# Reading a nanobody's interface with a DUF2461 protein

The surface this nanobody covers is mostly loops, where lysines and arginines mingle with aromatic side chains and a few acidic ones. The target is a DUF2461 domain-containing protein from Bacteroidota.

Target sequence: MLQIKTLEFLKSLSQNNDKTWFDAHRNEYAQAKNDFELFVSRVLEGLADIDSSLAEVKAKDCIFRIFRDVRFSKDKTPYKTHFGAYLSRGGRKFFGAGYYLHIEADGKSIGGGGLWMPESALLKKVRQEIDYNFEAFQSIIQAHSFKKYFPAFEGEKLKSLPQGYTADNPAIEYLKLKNFATVSHLPDQTLTSEKCLHTYLEIFSALKPLVDFLNKALD

Starting nanobody: QVQLQESGGGLVQAGGSLRLSCAVSGSDLSLFTAGWYRQAPGKQREFVASITDDGVIYYRDSVKGRFTISRDNAKNTVYLQMNSLKPEDTAVYYCNALLTDEEDEEVDYEYWGQGTQVTVSS

Co-folded model of the target and the binder:
């Protein structure tokens, strides 16, 4: 489980998102970051039993930085208000599908994953696999265990048909996806409870068939 | 030393496509915001696209919908897919990588490639 102080830090950061405040609270940041890293390590240990490709993955290789690049954003706040980790056999370096862990105050935490913003060559491969193996794909996303946690895919779709596919293709609404990522939201109470680790592992176990399908497509 | 090397430029007819690549060596690309800039003769260098370490993407308005930035962290490579090219897109394209210092976010480590020429004929 996460310490209450970790969520309290993220909430305070969201309310005081500037360098002066952050510099004054760097001890709290360091404690919260360490708590998050230890938690990610425990998730990776449990996840390795579910997905053996993660057996040698270290938490430090999965964790994103807290600093925002605000140069091109309308929102100029310098810090992310969450801790995030991408859990895959190459950590942040893996180009394929993986698991995403995101801790944010005020009920904004999520667990999920899949394939986010894939480059065009990868996207073509995934579309080919969904088209060719649509029954298998439907079986995954229509399973009770999957639907319990994952109501919809994230992100925008194409407005038009993807090149090479027609409107009468039975998979067409999935072929229009730009991302194959899905999430489940967790309340703050769960994150600070002894159920936290188990809940994330249940979410990731439910996601694994999709991660496997997507990674097979990219092989 | 961190080095960035662009490739994939060339001559293309208007309406055509090119894919630029930027290979990063000497550091782990997954830590960086990566981006593309361009400079036409006699003009200032201008922003084209960027992708943050956690996948947030920004585009210059004039290329939005035509260009797609992406990254493959396993290959330490950033891409720019350029579709529906126009003569106005003619420029030297530069890869950029930015890493904010973890201890002092007022300090940035910024790296540039040497550039690759893109020429769009009418």
């Amino acid at each position: 489980m996460l310490q209450i102080k970790t969520l309290e830090f993220l909430k305070s950061l969201s309310q005081n998102n500037d360098k002066t405040w952050f510099d004054a609270h760097r001890n709290e940041y360091a404690q919260a970051k360490n708590d998050f890293e230890l938690f990610v390590s425990r998730v990776l240990e449990g996840l390795a039993d579910i997905d053996s490709s993660l057996a040698e993955v270290k938490a430090k290789d999965c964790i994103f930085r807290i600093f925002r690049d605000v140069r091109f954003s309308k929102d100029k706040t310098p810090y992310k208000t969450h801790f995030g980790a991408y859990l895959s056999r190459g950590g942040r370096k893996f180009f394929g599908a993986g698991y995403y862990l995101h801790i944010e105050a005020d009920g904004k935490s999520i667990g999920g994953g899949g394939l986010w913003m894939p480059e065009s060559a990868l996207l073509k491969k995934v579309r080919q696999e969904i088209d060719y193996n649509f029954e298998a794909f439907q079986s995954i996303i229509q399973a009770h265990s999957f639907k319990k946690y994952f109501p919809a895919f994230e992100g925008e779709k194409l407005k038009s048909l993807p090149q090479g596919y027609t409107a009468d293709n039975p998979a067409i609404e999935y072929l229009k996806l730009k991302n194959f990522a899905t999430v489940s939201h967790l309340p703050d109470q769960t994150l600070t409870s002894e159920k936290c680790l188990h809940t994330y592992l249940e979410i990731f176990s439910a996601l694994k068939p999709l991660v496997d399908f997507l990674n097979k497509a990219l092989d | 030393q961190v080095q960035l090397q662009e490739s994939g430029g060339g001559l293309v007819q208007a309406g055509g496509s090119l894919r630029l690549s930027c290979a990063v060596s000497g550091s782990d690309l997954s830590l960086f915001t990566a981006g593309w800039y361009r400079q036409a003769p006699g003009k200032q260098r201008e922003f084209v696209a960027s992708i943050t370490d956690d996948g947030v993407i920004y585009y210059r308005d004039s290329v939005k919908g035509r260009f797609t930035i992406s990254r493959d962290n396993a290959k330490n490579t950033v891409y720019l897919q350029m579709n529906s090219l126009k003569p106005e897109d003619t420029a030297v394209y530069y890869c950029n990588a930015l890493l904010t210092d973890e201890e002092d976010e007022e300090v940035d480590y910024e790296y540039w490639g040497q550039g690759t020429q893109v020429t769009v004929s009418s």

All structures and binding effects here are computed, and none is measured. Numbering is sequential along each chain rather than following an antibody scheme. Substituted residues always belong to the nanobody, and the partners they touch belong to the target. Each trial modifies the current lead, initially the starting nanobody.

## The three binding loops

In CDR1, T33 hydrogen-bonds to target D69. In CDR3, T100 makes a backbone hydrogen bond with R65, and E105 forms salt bridges with K19 and R26. Suppose someone claims T33R+T100A+E105V would impair recognition. Is that true?

It is: predicted recognition falls sharply, and no reliable bound arrangement emerges. Lost polar contacts may be responsible, but no single substitution can be blamed.

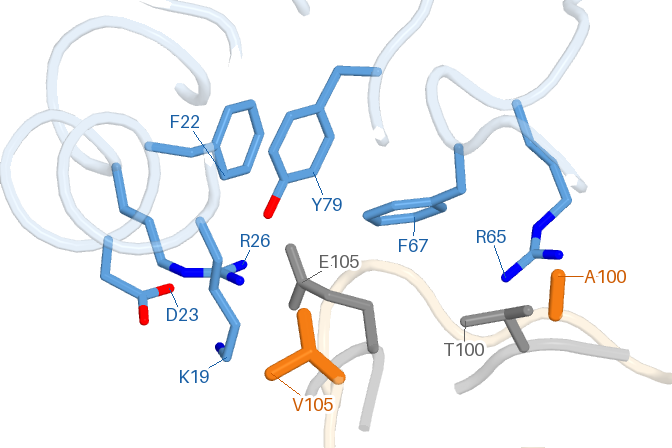
E105V and T100A overlaid on the earlier pose near target K19, R26 and R65, with old side chains gray, new ones orange and target residues blue. Here and below, any dashes link polar atoms that lie close in one sampled model; the description keeps to bonds found in a majority of the models.

G55 in CDR2 only grazes target W116 and M117. Would G55F make the nanobody bind any differently?

Yes, it is predicted to bind much more strongly. The new ring rests against both residues, probably covering a hydrophobic surface that glycine leaves open. This becomes the current lead.

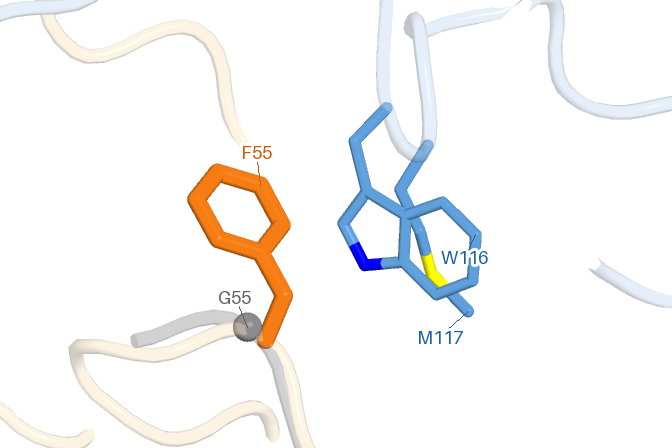
G55F beside target W116 and M117.

S30 touches target R92, F55 meets W116 and M117, and Y58 lies against F72 and S73. Is S30E+F55L+Y58G tolerated without loss of affinity?

No, predicted affinity drops steeply. E30 gains a salt bridge to R92 and L55 keeps both partners, but G58 has no lasting contact. Removing two aromatic rings plausibly outweighs the new charge pair.

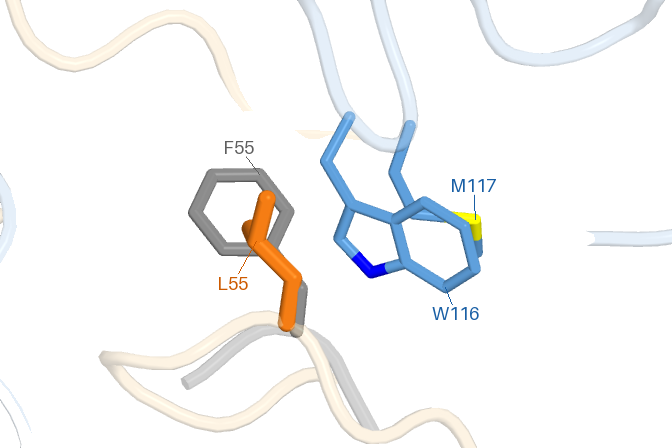
F55L beside target W116 and M117.

Besides its salt bridges, E105 touches target F67 and Y79 and sits near the similarly charged D23. With E105Q, would the nanobody hold on more firmly?

No, the modelled grip is about the same, so the lead stands. Glutamine hydrogen-bonds to R26 and Y79. Relief from repulsion by D23 may offset the lost salt bridges.

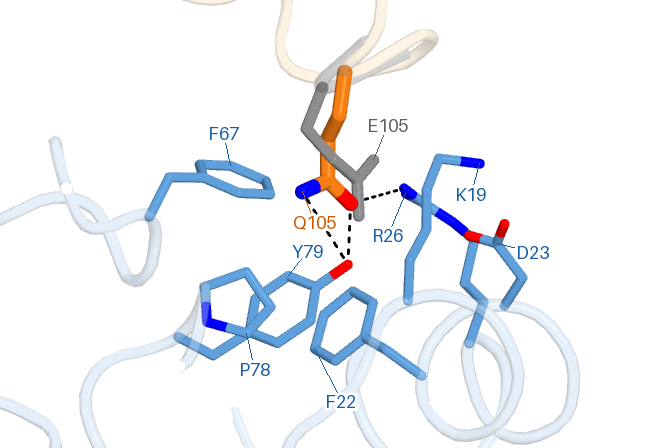
E105Q among target K19, D23, R26, F67 and Y79.

S30 meets target R92, T33 bonds to D69, and D54 touches F64 while pairing with K80. Is it true that S30E+T33H+D54Y would impair recognition?

Yes, predicted recognition suffers badly, with no dependable pose. Larger rings may disrupt the polar contacts with D69 and K80, though their separate effects are unknown.

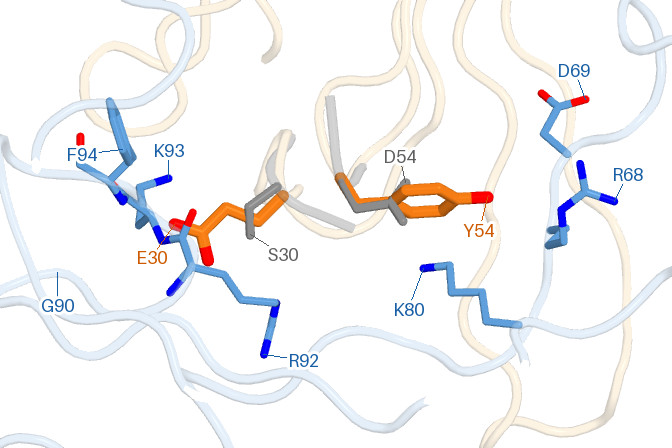
S30E and D54Y overlaid on the earlier pose near target K80, R92 and K93.

L31 brushes target R65 and R92, Y58 lies against F72 and S73, and E105 pairs with K19 and R26. Would L31D+Y58H+E105W change binding?

Yes, computed binding is far weaker. The complex is too uncertain for its contacts to explain why.

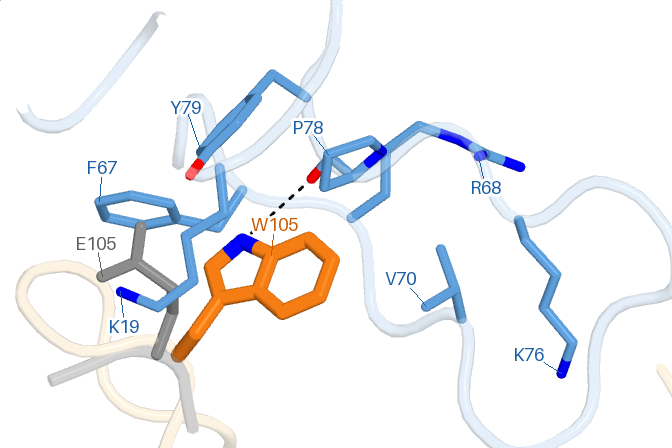
E105W near target K19, F67 and Y79.

## CDR2 and its neighbors

D53 forms a salt bridge with target K80. Is the longer side chain of D53E tolerated?

Yes, predicted affinity is essentially unchanged, and the lead stays. Glutamate keeps the bridge, suggesting that the flexible lysine accommodates either length.

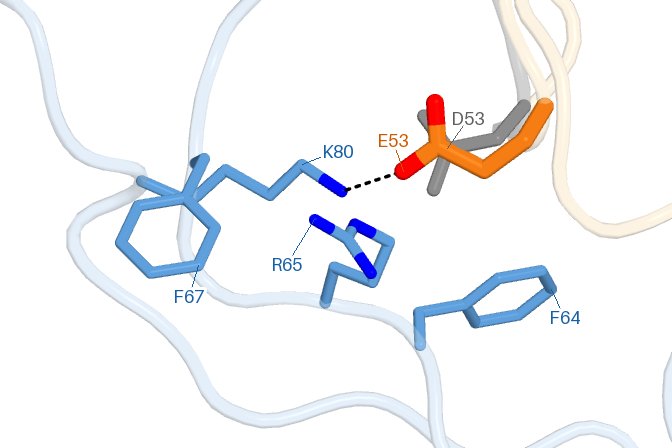
D53E near target F64 and K80.

S30 contacts target R92, F55 covers W116 and M117, and E110 pairs with R71. Would S30T+F55R+E110D give a firmer hold?

No, the predicted hold is much looser. T30 touches R92 and K93, but R55 trades hydrophobic contact for a hydrogen bond to the W116 backbone. D110, perhaps too short, loses R71. Either loss could contribute.

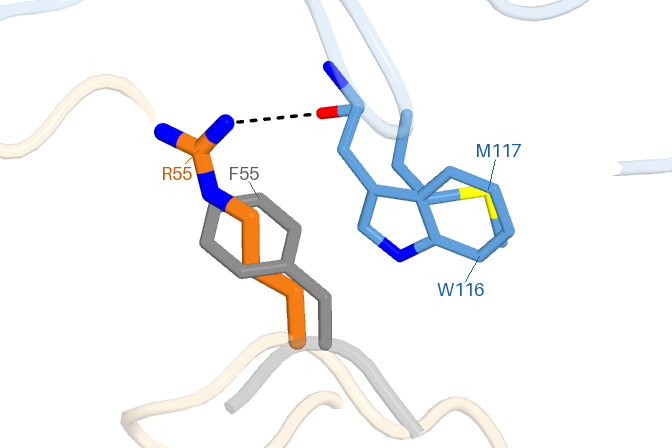
F55R beside target W116 and M117.

In CDR1, L29 and F32 have no persistent partners, while S30 touches target R92. Would it be true to say that L29H+S30I+F32R impairs recognition?

No, predicted recognition improves, and all three enter the current lead. H29 has no steady partner, and I30 stays against R92. R32 hydrogen-bonds to the backbone of F67 and R68 and touches D69, despite approaching the positive R65. Those bonds may help, but the credit belongs to the group.

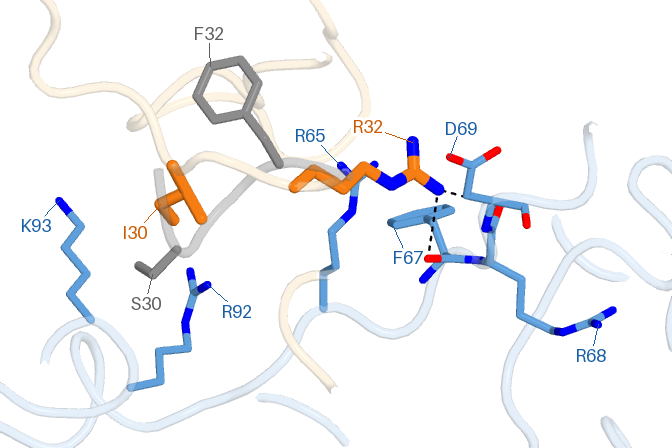
F32R and S30I near target R65, F67, R68, D69 and R92.

F55 now contacts target F95 as well as W116 and M117. Would F55L alone make a difference?

Yes, binding is predicted to weaken. Leucine reaches the same residues, so the list of partners offers no explanation. A broad, flat ring probably fits this patch better than a branched chain.

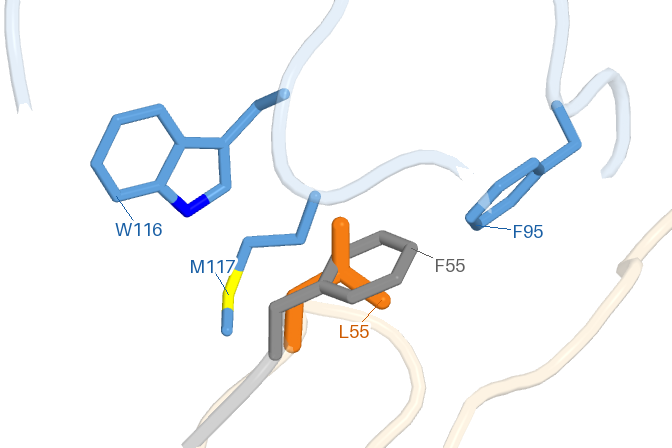
F55L against target F95, W116 and M117.

With F55 on that patch, E102 lacks a steady partner, and E106 pairs with target R26 and touches F67. Is F55Y+E102Q+E106Y tolerated?

Yes, computed affinity holds about level, and the lead is retained. Y55 keeps W116 and M117, Q102 grazes R92, and Y106 lies against R26 and F67. Ring contacts may compensate for the missing salt bridge.

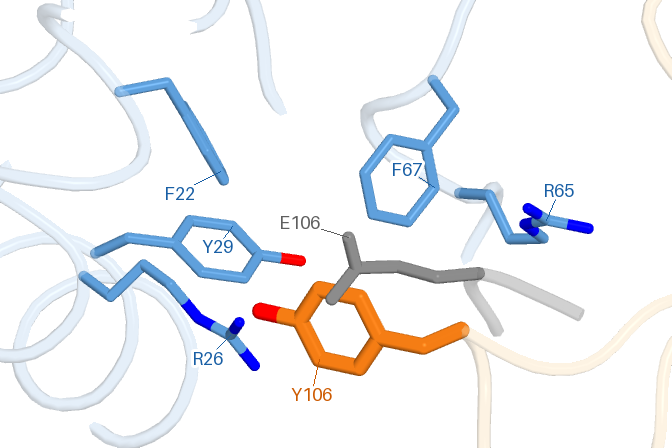
E106Y near target R26 and F67.

## Around target R65, F67 and F72

R32 bonds to the target backbone at F67 and R68, S50 touches F72, and E105 now pairs with K33. Would R32Y+S50D+E105K tighten the grip?

No, the predicted grip is far weaker, and no convincing complex forms. Lysine facing this positive surface could be unfavorable, as could aspartate beside a ring, but neither is tested alone.

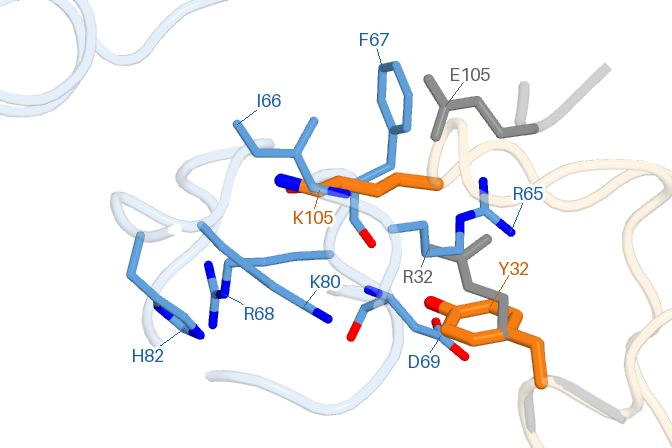
R32Y and E105K overlaid on the earlier pose near target R65, F67, R68 and D69.

I30 touches target R92, D54 pairs with K80, and E105 engages K33 and makes a backbone hydrogen bond with R65. Is it true that I30P+D54S+E105P would impair recognition?

Yes, severely in the prediction, which yields no trustworthy pose. The prolines may distort their loops, while serine cannot form the salt bridge to K80.

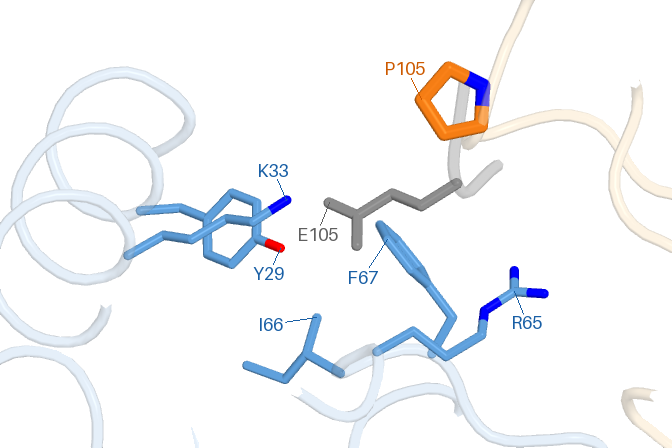
E105P overlaid on the earlier pose near target Y29, K33, R65 and F67.

Y58 still lies against target F72 and S73. Would Y58R alter binding?

Yes, modelled binding weakens. Arginine keeps both neighbors and hydrogen-bonds to S73, but brings positive charge close to R68. That repulsion, or the loss of tyrosine's ring beside F72, likely explains the cost.

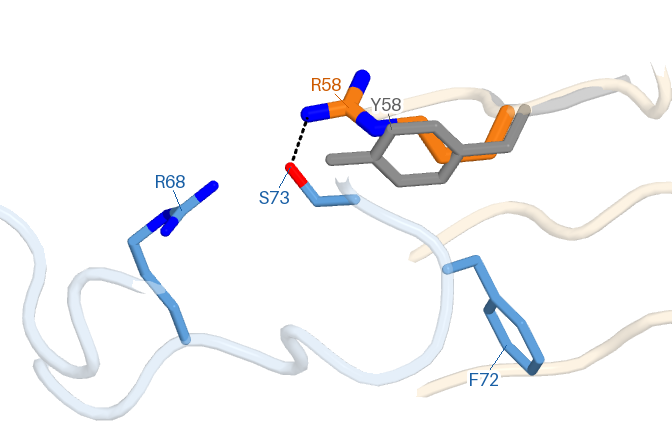
Y58R near target R68, F72 and S73.

## Around target R26 and F94

D28 only skims target K93, D53 now just brushes F64, and E106 pairs with R26. Is D28W+D53F+E106W tolerated?

No, predicted affinity falls. W28 finds no lasting partner, although F53 meets F64 and F94, and W106 touches F22, R26, Y29 and F67. The added contacts may not repay the loss of three negative charges near a positive surface.

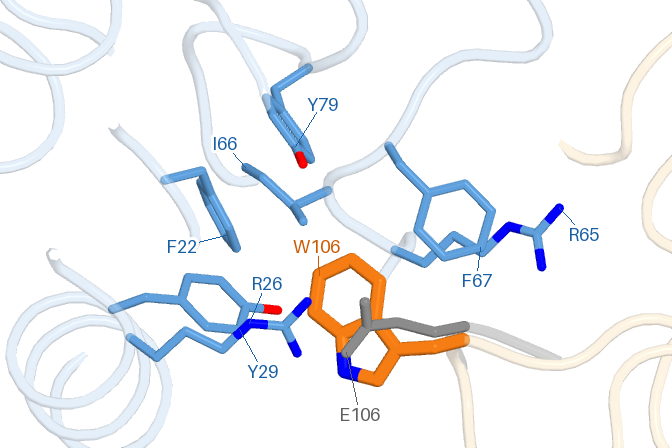
E106W among target F22, R26, Y29 and F67.

In CDR3, D101 and E103 have no steady partners, while E105 engages target Y29, K33, R65 and F67. With D101E+E103M+E105Q, would the nanobody hold on more firmly?

Yes, the predicted hold is firmer, and all three are kept. E101 makes a backbone hydrogen bond with R92, M103 rests against D61 and F94, and Q105 retains the backbone bond with R65. Nanobody D104 takes over the salt bridge to K33, while R32 loses its backbone bonds. Methionine's contact with F94 may help, but no substitution is isolated here.

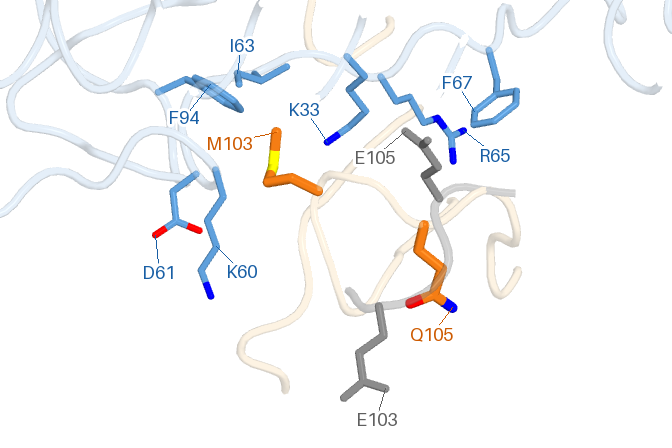
E105Q and E103M near target K33, D61, R65 and F94.

## What this target wants

The best design carries L29H+S30I+F32R+G55F+D101E+E103M+E105Q. It is predicted to bind far better than the start, with a confidently modelled interface.

Final nanobody: QVQLQESGGGLVQAGGSLRLSCAVSGSDHILRTAGWYRQAPGKQREFVASITDDFVIYYRDSVKGRFTISRDNAKNTVYLQMNSLKPEDTAVYYCNALLTEEMDQEVDYEYWGQGTQVTVSS

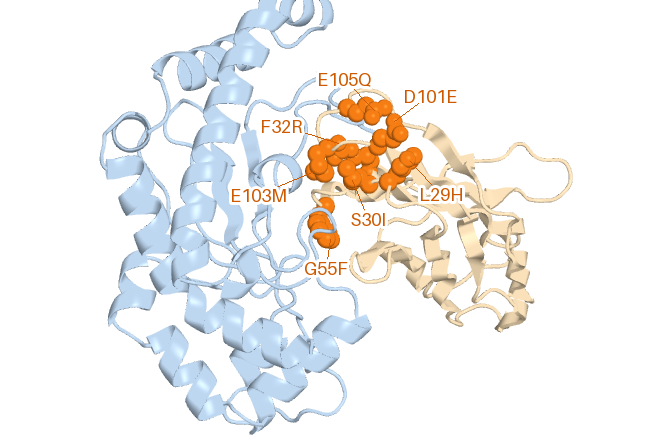
The final complex, with the target pale blue, the nanobody pale orange and side chains that differ from the start as orange spheres.

The predictions most clearly favor an aromatic ring at nanobody position 55, against target W116 and M117, and tyrosine at 58, beside target F72. Phenylalanine at 55 beats both glycine and leucine, while tyrosine there appears acceptable.

The final model also pairs acidic nanobody residues with target positive charges: D54 with K80, D104 with K33, E106 with R26, D108 with R65 and E110 with R71. Nanobody T33 keeps its hydrogen bond to target D69. Position 105 accepts glutamate or glutamine, and I30, R32 and M103 are favored only as members of groups.

The predictions argue against arginine at 58 and, less certainly because the changes come bundled, against bulky residues at 33, prolines at 30 and 105, or removing the acid at 54. Extra contacts alone do not ensure better predicted binding, since shape and neighboring charge also appear to matter.